# Walking through an antibody interface on a BrnT family toxin

The target is a BrnT family toxin from bacteria, the toxin half of a toxin-antitoxin pair. The binder is an antibody Fv, made of a VH and a VL domain. Both sequences are numbered sequentially along each chain shown, not by an antibody scheme.

Target, BrnT family toxin: MISWSRPCTFAAVHITGFHWDEGNINKSPEKHNVENWECEQIFFNEPLIILDDPKHSLTEKRWAVFGKTEAYRLIIVIFTKRGKLLRVISAIDMNQKERQFYEKNG

Starting binder, VH and VL: VH: EVQLVESGGSVVQPGRALRLSCAASGITFSRSAMYWVRQAPGKGLEWLGYISYFGSLKYYADSVKGRFTISRDNSKNTLYLQMNSLRIEDTAVYYCAKNPTRTKDPGSGLQVWGQGTTVTVSS VL: QSVLTQPRSVSGSPGQSVTISCTGTSSDIGRYNYVSWYQQHPGKAPKFMIYDVSKRPSGVPDRFSGSKSGNTASLIISGLQAEDEADYYCSSYARGSPVVFGGGTQLTVL

A model of the two together, with the target as the first chain:
């Protein structure tokens, strides 16, 4: 199941950019020391694993993306969609279990 | 191989607007992060703005925030700086610049510079 | 963080070594390894000399080197040559400000 890269409910091909405002621009950098540009980078570096996040999608559909930065930092970005834009909710480093999942399935 | 050419600098009165362009060649522009930097006569370098290669993430210096807008048109390989509410202290040579080819990190520096275009704000 | 501190000027004789310092804070130079150095001759655009603290771009002589300790970065120029006479700028990264320049240092080769 997790090893396949079949599309979840998210289709990246129609995304034209990212949505940044005062509500999210400082969250991941301050809380988790993950820079906003690191969040953008992982969407364009393979392998990229996107999962639905149904438990946190009660009012707004959310996804989790596992990926790597240009510097090979392994992170998870929680995001939602605003039209054709991606809105980052939070980003954190992968823990050991998450890294194992990413390496086996990427 | 990479060339950046600024244009649009002129002499304008305070309070007016001006749009600068930076034409890029010899690169895949859509994969380059871009910067604007200025240098007032006899003064040092001042960073003004950054735009990611996706065009979504932008940062501005406090000195120009709210007055200047950086944008890009990847179909035309062109970077723009819209300067509104110009002040005498905005008089400078304006450079565009590009990140290093092998790194996408915004802090890794300004590898390629244009020749600059001169903006003079005087009454 | 608006400006990194550099000496206004330094000088040296041909063949000597000089060091140009660049002092910031724990929020920029002390926190990140994104330090760059630029050389600017009169009337010219800056030239990229050092990045990521100590890396040299292709075509930059190895007599140019960079380092940092704490909140201070250094550009070391060994074997000074007349053509090294120029203005030198450092830059760093800070959150929300991808490029923070120093005030510049005029190097005179005596």
């Amino acid at each position: 199941m997790i090893s396949w890269s079949r599309p979840c409910t998210f289709a990246a091909v129609h995304i034209t950019g990212f949505h940044w405002d005062e509500g999210n621009i400082n969250k991941s950098p301050e809380k988790h020391n993950v820079e906003n540009w690191e969040c953008e980078q992982i969407f364009f570096n393979e392998p990229l694993i996107i999962l639905d996040d149904p438990k946190h999608s009660l009012t707004e559909k959310r996804w989790a993306v596992f990926g790597k930065t240009e510097a090979y930092r392994l992170i998870i970005v929680i995001f939602t969609k605003r039209g054709k834009l991606l809105r980052v909710i939070s980003a954190i480093d992968m823990n050991q279990k998450e890294r194992q999942f990413y390496e086996k399935n990427g | 191989e990479v060339q950046l050419v600024e244009s649009g600098g002129s002499v304008v009165q305070p309070g007016r607007a001006l749009r600068l362009s930076c034409a890029a060649s010899g690169i895949t522009f859509s994969r380059s992060a871009m910067y604007w930097v200025r240098q007032a006569p006899g003064k040092g370098l001042e960073w003004l703005g950054y735009i990611s290669y996706f065009g979504s993430l932008k940062y501005y210096a406090d000195s120009v925030k709210g007055r200047f807008t950086i944008s890009r048109d990847n179909s035309k390989n062109t970077l723009y700086l819209q300067m509104n509410s110009l002040r005498i202290e905005d008089t400078a040579v304006y450079y565009c610049a590009k990140n290093p080819t092998r790194t996408k990190d915004p802090g890794s520096g300004l590898q390629v510079w244009g020749q600059g275009t001169t903006v003079t704000v005087s009454s | 963080q608006s400006v990194l501190t550099q000496p206004r000027s330094v000088s040296g004789s041909p063949g000597q070594s000089v060091t140009i310092s660049c002092t910031g804070t724990s929020s920029d130079i002390g926190r990140y390894n994104y330090v760059s150095w630029y050389q600017q001759h009169p009337g010219k655009a800056p030239k990229f000399m050092i990045y990521d603290v100590s890396k040299r771009p292709s075509g930059v002589p190895d007599r140019f080197s960079g380092s940092k300790s704490g909140n201070t970065a250094s550009l070391i120029i060994s074997g000074l040559q007349a053509e090294d006479e120029a203005d030198y700028y450092c830059s760093s990264y800070a959150r929300g400000s991808p490029v923070v320049f120093g005030g510049g240092t005029q190097l005179t080769v005596l």

Structures and binding outcomes alike were computed from models; nothing here was measured.

## The site

The target surface mixes greasy and charged patches. Phe18, Trp20, Trp37 and Phe44 offer aromatic surface, while Glu35, Glu38, Glu40, Glu46 and Glu70 make much of the rest acidic. In the starting model, VH Phe54 sat against target Phe18 and Phe44, VH Leu57 met Trp20, Asn36 and Trp37, and VH Ser56 hydrogen-bonded to the backbone of Phe18. On the VL side, Tyr32 and Tyr93 reached Glu35, and Tyr34 lay against Trp37.

Each variant below is compared with the running best, which at first is the starting design.

## VH threonine 103 to valine, VL arginine 31 to tyrosine

VH Thr103, in CDR-H3, had no steady target contact. VL Arg31, in CDR-L1, hydrogen-bonded to target Asn33.

The predicted affinity of this double variant, set against the running best, came out ahead, and it became the new running best. VH Val103 now met Glu46. VL Tyr31 touched Asn33 and Arg73 and hydrogen-bonded to Arg73 and to the backbone of Asn33. The pose also shifted: VH Tyr50 gained Trp37, while VH Asp105 lost Trp37 and Gln41. Tyrosine's ring and hydroxyl probably suit this polar spot, but the two mutations were not separated.

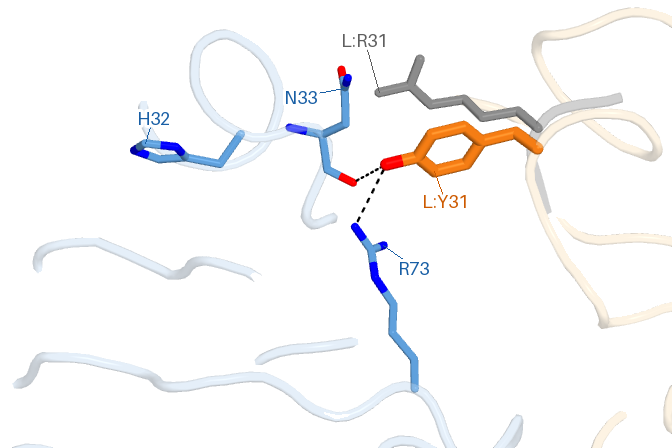
VL arginine 31 (gray) and tyrosine 31 (orange) near the target's His32, Asn33 and Arg73 (blue), with the old binder laid onto the new pose. These views use one predicted model apiece and draw its polar contacts as dashes; the text counts only contacts that most of the models share.

## VH tyrosine 50 to phenylalanine, VH phenylalanine 54 to tyrosine

Both residues belong to CDR-H2. VH Tyr50 rested on target Trp37, and VH Phe54 nestled among Thr16, Gly17, Phe18 and Phe44. One mutation removed a hydroxyl; the other added one.

Predicted binding to the target was greatly diminished by the pair, so the running best stayed put. The model could not place the variant confidently, leaving no new contacts to read. One plausible factor is the added hydroxyl at 54, a polar group facing greasy surface.

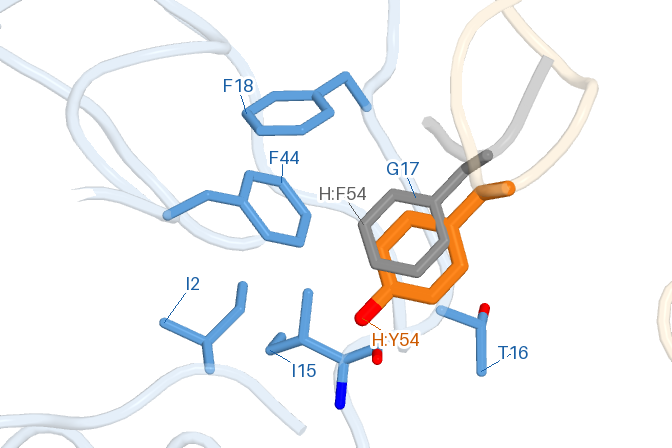
VH phenylalanine 54 to tyrosine, the variant laid onto the earlier pose, with target Ile2, Ile15, Thr16, Gly17, Phe18 and Phe44.

## VL tyrosine 31 to arginine, VL asparagine 33 to aspartate

VL Tyr31 held Asn33 and Arg73 of the target. VL Asn33 only grazed Ala71. The first mutation restored the starting residue; the second introduced a negative charge.

Relative to the running best, the pair seemed to disfavor complex formation strongly in the predictions, and it was not kept. No reliable arrangement emerged. Arginine 31 had been compatible with a modelled complex in the starting design, so the new aspartate, in a largely acidic neighborhood, may have contributed.

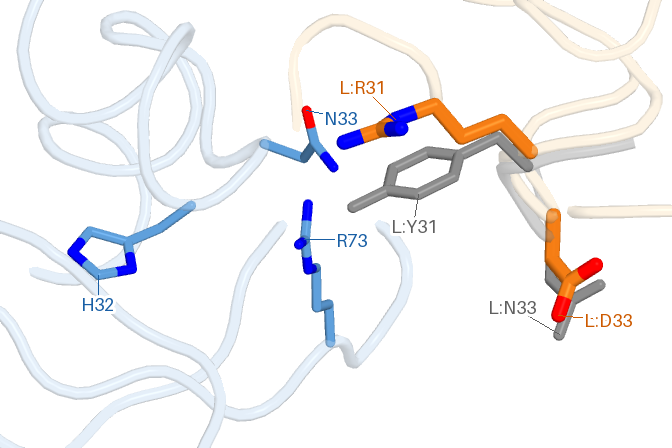
VL tyrosine 31 to arginine and asparagine 33 to aspartate, the variant laid onto the earlier pose, with target His32, Asn33 and Arg73.

## VH tyrosine 53 to leucine, VL proline 98 to tyrosine

VH Tyr53, in CDR-H2, lay across target Glu40, Gln41 and Phe44. VL Pro98, in CDR-L3, sat against Trp37.

So here is how this variant fared: it was predicted to bind the target much worse, and the running best was retained. Its pose was too uncertain to interpret. Leucine lacks tyrosine's aromatic ring and hydroxyl, which may matter beside both Phe44 and polar neighbors, though the bulkier residue at VL 98 could equally be responsible.

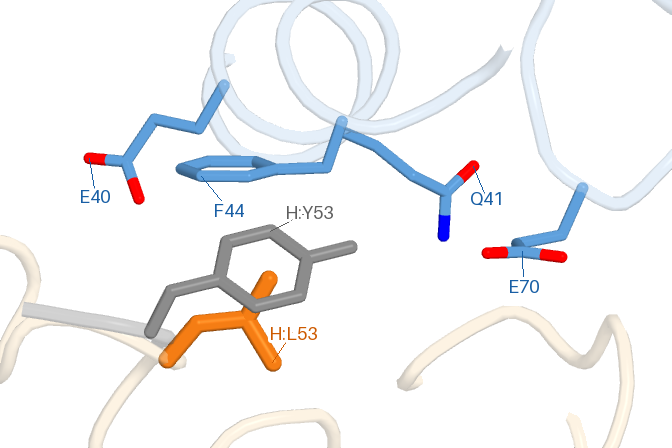
VH tyrosine 53 to leucine, with target Glu40, Gln41, Phe44 and Glu70.

## VH arginine 31 to lysine, VH asparagine 99 to glutamine

VH Arg31, in CDR-H1, hydrogen-bonded to the backbone of target Phe44. VH Asn99, in CDR-H3, touched and hydrogen-bonded to Glu70. Both mutations kept the general character of the side chain, charge in one case and an amide in the other.

The predicted affinity of the variant came out far behind the running best, which was left unchanged. The modelled interface lost its definition. Glutamine's extra length may have fitted poorly at 99, but the result cannot be assigned to either position.

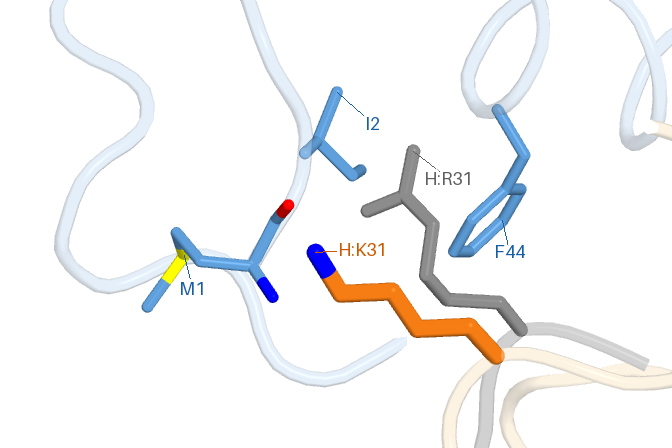
VH arginine 31 to lysine, the variant laid onto the earlier pose, with target Met1, Ile2 and Phe44.

## VL tyrosine 34 to alanine, VL tyrosine 93 to aspartate

VL Tyr34, in CDR-L1, rested on target Ala71. VL Tyr93, in CDR-L3, covered Trp37 and hydrogen-bonded to Gln41.

Predicted binding was greatly diminished by this pair, and the variant was set aside. No trustworthy pose remained. Aspartate gives up the aromatic surface facing Trp37 and brings negative charge near acidic residues, a likely problem, though not an isolated one.

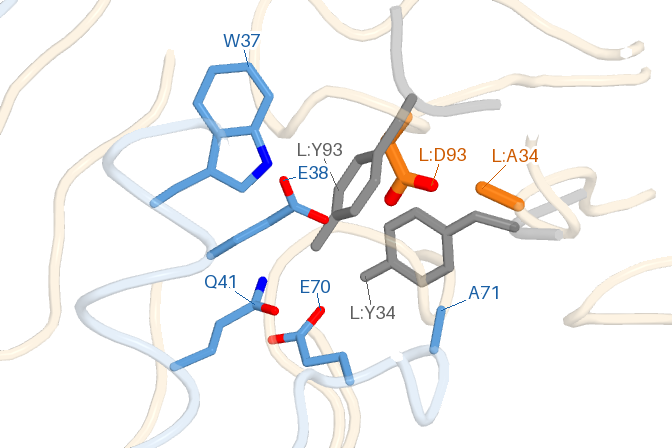
VL tyrosine 34 to alanine and tyrosine 93 to aspartate, the variant laid onto the earlier pose, with target Trp37, Glu38, Gln41, Glu70 and Ala71.

## VH phenylalanine 54 to tyrosine, VH leucine 57 to phenylalanine

VH Phe54 still occupied the patch around Phe18 and Phe44. VH Leu57 contacted target Trp20, Asn36, Trp37 and Glu40.

Relative to the running best, these mutations seemed, by prediction, to disfavor complex formation strongly, so they were not carried forward. Again the model gave no dependable placement. Tyrosine 54 had now failed beside two different partners, which fits a preference for a purely greasy ring there; the larger ring at 57 remains an alternative cause.

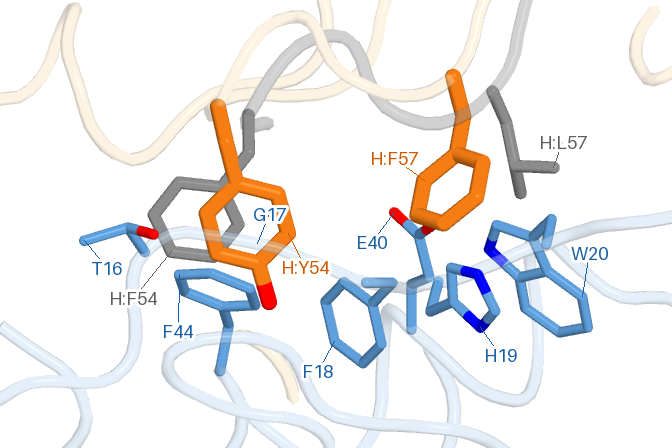
VH phenylalanine 54 to tyrosine and leucine 57 to phenylalanine, the variant laid onto the earlier pose, with target Thr16, Gly17, Phe18, His19, Trp20, Glu40 and Phe44.

## VH threonine 101 to asparagine, VH arginine 102 to aspartate

These neighbors in CDR-H3 made no steady contact with the target. The second mutation exchanged a positive charge for a negative one.

So, the verdict on this variant: it was predicted to bind the target better, and it became the new running best. Neither new side chain gained a steady target contact. The contacts therefore do not explain the improvement.

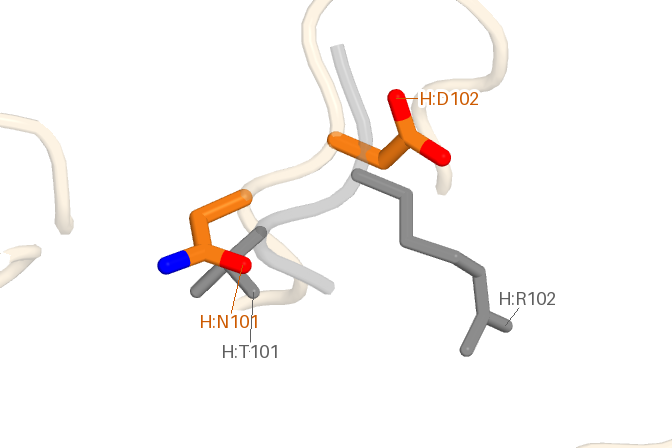
VH threonine 101 to asparagine and arginine 102 to aspartate, with no target residue close enough to be drawn.

## VH asparagine 99 to glutamine, VH lysine 104 to arginine

VH Asn99 hydrogen-bonded to target Glu70. VH Lys104, also in CDR-H3, made only faint contact with Glu46, Lys68 and Tyr72.

The predicted affinity of this variant came out far behind, and the running best did not change. Here a pose was available, and it had shifted. Gln99 had no steady contact, while Arg104 formed a salt bridge with Glu70 and a hydrogen bond to Asn45. VH Arg31 lost the Phe44 backbone, and VH Tyr50 lost Trp37. The new salt bridge apparently did not compensate for the rearrangement.

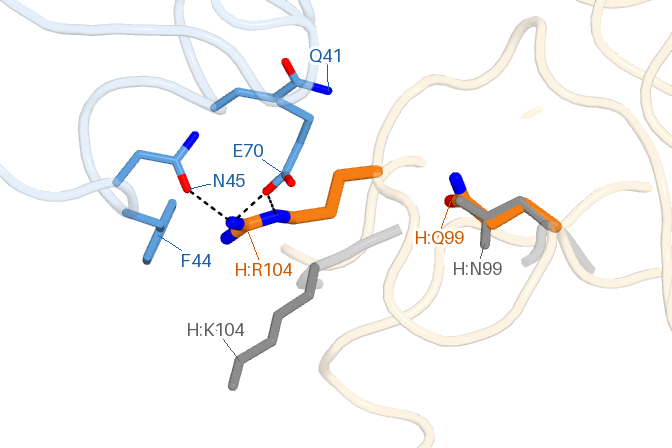
VH asparagine 99 to glutamine and lysine 104 to arginine, the old binder laid onto the new pose, with target Gln41, Phe44, Asn45 and Glu70.

## VH arginine 31 to lysine, VH asparagine 99 to glutamine, revisited

This pair returned on the updated CDR-H3. VH Arg31 still bonded to the backbone of Phe44, and VH Asn99 to Glu70.

Predicted binding was again greatly diminished, and the variant was dropped. No confident complex was modelled. The outcome therefore held in both backgrounds. Glutamine 99 had now fared badly with two partners, consistent with its extra length being unwelcome, but lysine 31 was never tested alone.

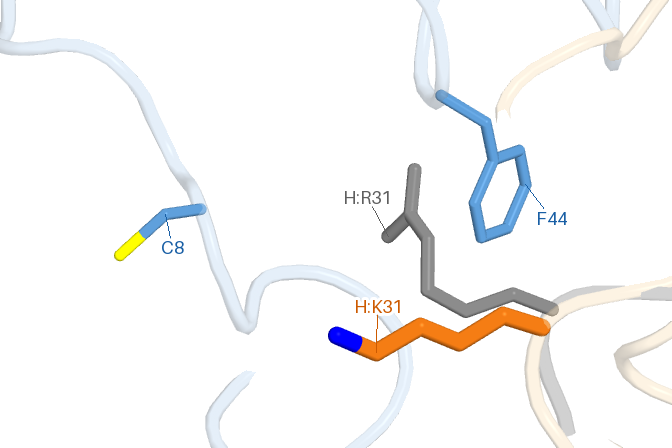
VH arginine 31 to lysine, the variant laid onto the earlier pose, with target Cys8 and Phe44.

## VL aspartate 52 to serine, VL tyrosine 93 to phenylalanine

VL Asp52, in CDR-L2, touched target Ala71. VL Tyr93 lay on Trp37 and hydrogen-bonded to Gln41 and Glu70. Phenylalanine keeps the ring but loses the hydroxyl.

Relative to the running best, the pair seemed in the predictions to disfavor complex formation strongly, and the earlier design stood. The variant's placement was unresolved. Loss of the hydroxyl, and with it the side chain's hydrogen bonding, may have hurt, although serine 52 changed at the same time.

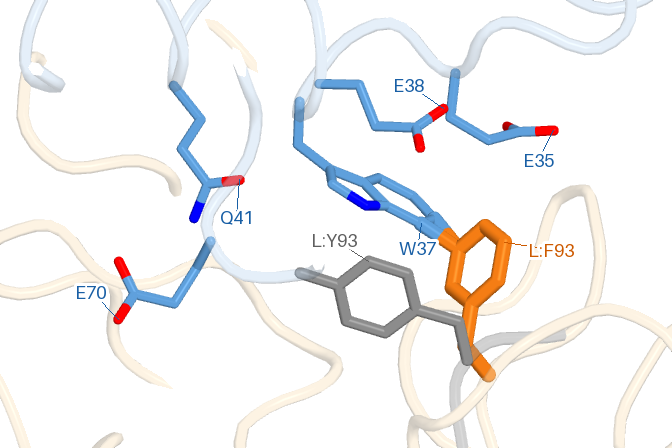
VL tyrosine 93 to phenylalanine, with target Glu35, Trp37, Glu38, Gln41 and Glu70.

## VH tyrosine 53 to alanine, VL tyrosine 34 to glutamate

VH Tyr53 spanned Glu40, Gln41 and Phe44 and hydrogen-bonded to Glu70. VL Tyr34 hydrogen-bonded to target Glu38 and Thr69 and touched Ala71.

This variant, in short, was predicted to bind the target much worse, so it was not adopted. The model offered no clear pose. Alanine strips away most of the side chain at 53, while glutamate puts a negative charge near Glu38; either could plausibly contribute.

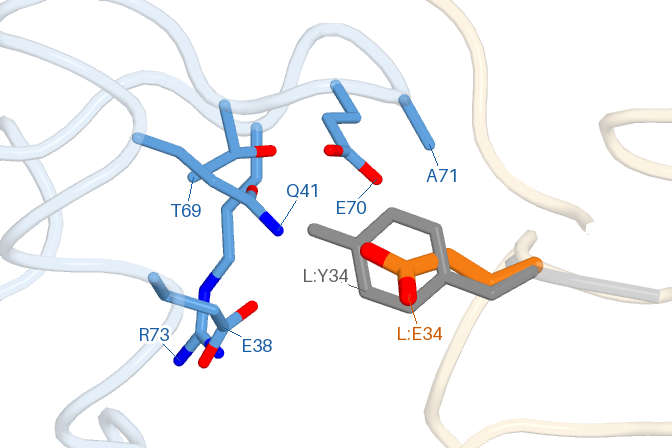
VL tyrosine 34 to glutamate, the variant laid onto the earlier pose, with target Glu38, Gln41, Thr69, Glu70, Ala71 and Arg73.

## VH lysine 104 to arginine, VL tyrosine 34 to alanine

VH Lys104 hovered loosely near Glu46, Lys68 and Tyr72. VL Tyr34 had its hydrogen bonds to Glu38 and Thr69 and its contact with Ala71.

The predicted affinity of the variant came out far ahead, making it the new running best. VH Arg104 now touched Glu46 and formed a salt bridge with it. VL Ala34 barely reached Ala71, and VL Lys55 gained contact with Tyr72. The opposite charges of Arg104 and Glu46 offer a likely reason, but the share owed to each mutation is unknown.

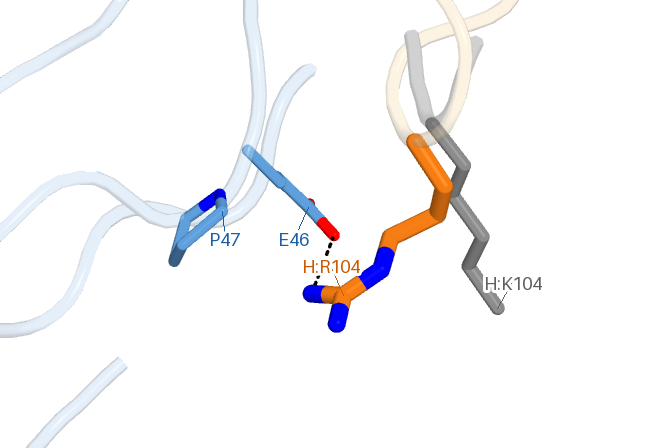
VH lysine 104 to arginine, with target Glu46 and Pro47.

## VH serine 56 to isoleucine, VL tyrosine 31 to alanine

VH Ser56 touched target Phe18 and hydrogen-bonded to its backbone. VL Tyr31 engaged Asn33 and Arg73.

Predicted binding was greatly diminished by the two mutations, and the running best remained. VH Ile56 turned to Trp20 and VL Ala31 made no steady contact, while VL Tyr32 gained Glu35. Neither new side chain can form the lost hydrogen bonds, which probably outweighed the gains.

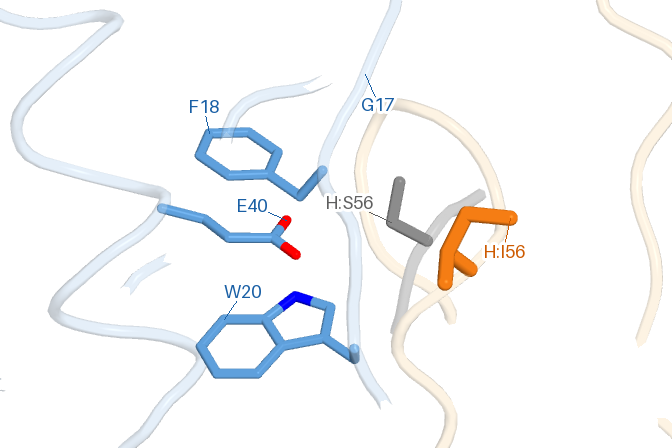
VH serine 56 to isoleucine, with target Gly17, Phe18, Trp20 and Glu40.

## VH serine 30 to glycine, VH asparagine 99 to glutamate

VH Ser30, in CDR-H1, brushed Phe44. VH Asn99 touched and hydrogen-bonded to Glu70.

Relative to the running best, the pair seemed by prediction to disfavor complex formation, plainly rather than drastically, and it was not kept. VH Glu99 sat close to Glu70, and VH Tyr53 lost Glu40, Gln41 and Glu70. The backbone of VH Gly107 gained a hydrogen bond to Glu70. Repulsion between like charges is a reasonable suspect.

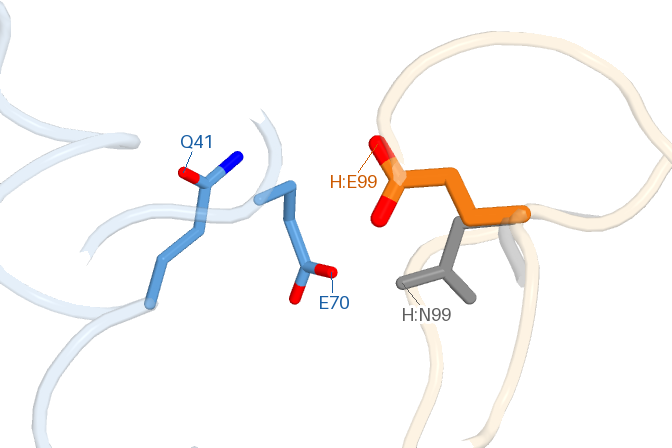
VH asparagine 99 to glutamate, with target Gln41 and Glu70.

## VL tyrosine 93 to isoleucine, VL proline 98 to alanine

Both CDR-L3 residues rested on target Trp37, and Tyr93 also hydrogen-bonded to Gln41.

As for how this variant did, it was predicted to bind the target much worse, and the running best was kept. No firm pose resulted. Isoleucine has neither ring nor hydroxyl, a plausible loss at 93, while alanine 98 offers less surface to Trp37.

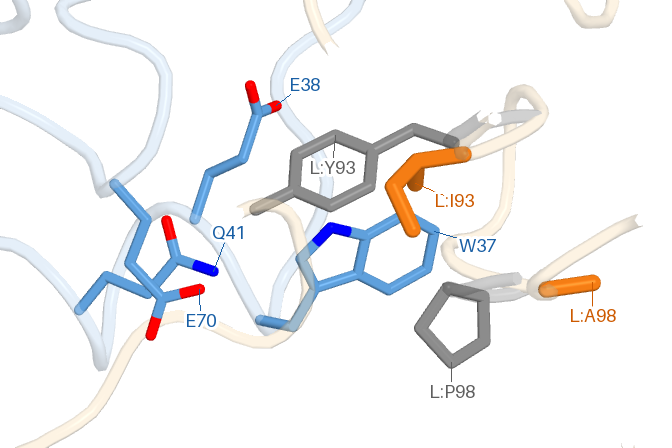
VL tyrosine 93 to isoleucine and proline 98 to alanine, the variant laid onto the earlier pose, with target Trp37, Glu38, Gln41 and Glu70.

## VH serine 52 to arginine, VH serine 56 to glutamine

VH Ser52 hydrogen-bonded to target Glu40, and VH Ser56 to the backbone of Phe18. Both sit in CDR-H2.

The predicted affinity of the variant came out far behind, and the running best was unchanged. The modelled pose was not dependable. Both replacements are much larger than serine, so crowding is a fair inference, though unproven.

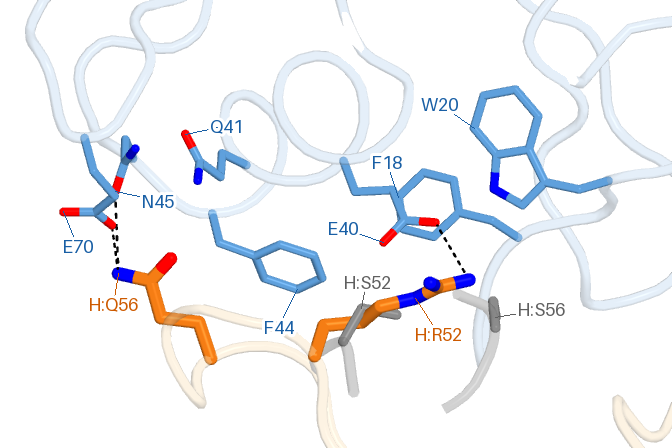
VH serine 52 to arginine and serine 56 to glutamine, with target Phe18, Trp20, Glu40, Gln41, Phe44, Asn45 and Glu70.

## The final design

The overall best was the variant that paired VH arginine 104 with VL alanine 34, built on the earlier gains: VH valine 103, asparagine 101 and aspartate 102, and VL tyrosine 31. It was predicted to bind far better than the starting design.

Final binder, VH and VL: VH: EVQLVESGGSVVQPGRALRLSCAASGITFSRSAMYWVRQAPGKGLEWLGYISYFGSLKYYADSVKGRFTISRDNSKNTLYLQMNSLRIEDTAVYYCAKNPNDVRDPGSGLQVWGQGTTVTVSS VL: QSVLTQPRSVSGSPGQSVTISCTGTSSDIGYYNAVSWYQQHPGKAPKFMIYDVSKRPSGVPDRFSGSKSGNTASLIISGLQAEDEADYYCSSYARGSPVVFGGGTQLTVL

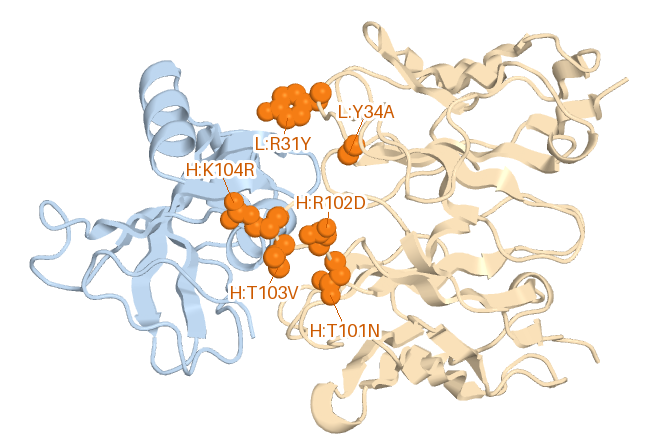
The whole final complex, with the target in pale blue, the binder in pale orange, and the side chains that differ from the start as orange spheres.

## What this target wants from a binder

The predictions favor a CDR-H2 that combines greasy contact with small polar groups. Phenylalanine at VH 54 suits the Phe18 and Phe44 patch, and leucine at 57 covers Trp20 and Trp37. Serines at 52 and 56 reach Glu40 and the Phe18 backbone; larger replacements fared badly, always in pairs. Tyrosine at 53 is also favored over leucine or alanine, with the same caveat.

In CDR-H3, asparagine at VH 99 looks well matched to Glu70: glutamine and glutamate both accompanied losses. Arginine at 104 is promising when it pairs with Glu46, yet it came with a poor result beside glutamine 99, so its context matters.

On VL, tyrosine at 31 suits Asn33 and Arg73. Tyrosine at 93 appears to need both ring and hydroxyl, since phenylalanine, isoleucine and aspartate all accompanied large predicted losses. Position 34 tolerates alanine in the best design, so its tyrosine is not essential there.

The predictions advise against adding negative charge near the target's glutamates, or polar groups against its greasy patch. The gain from VH 101 and 102, which touch nothing, is a reminder that contacts do not explain everything.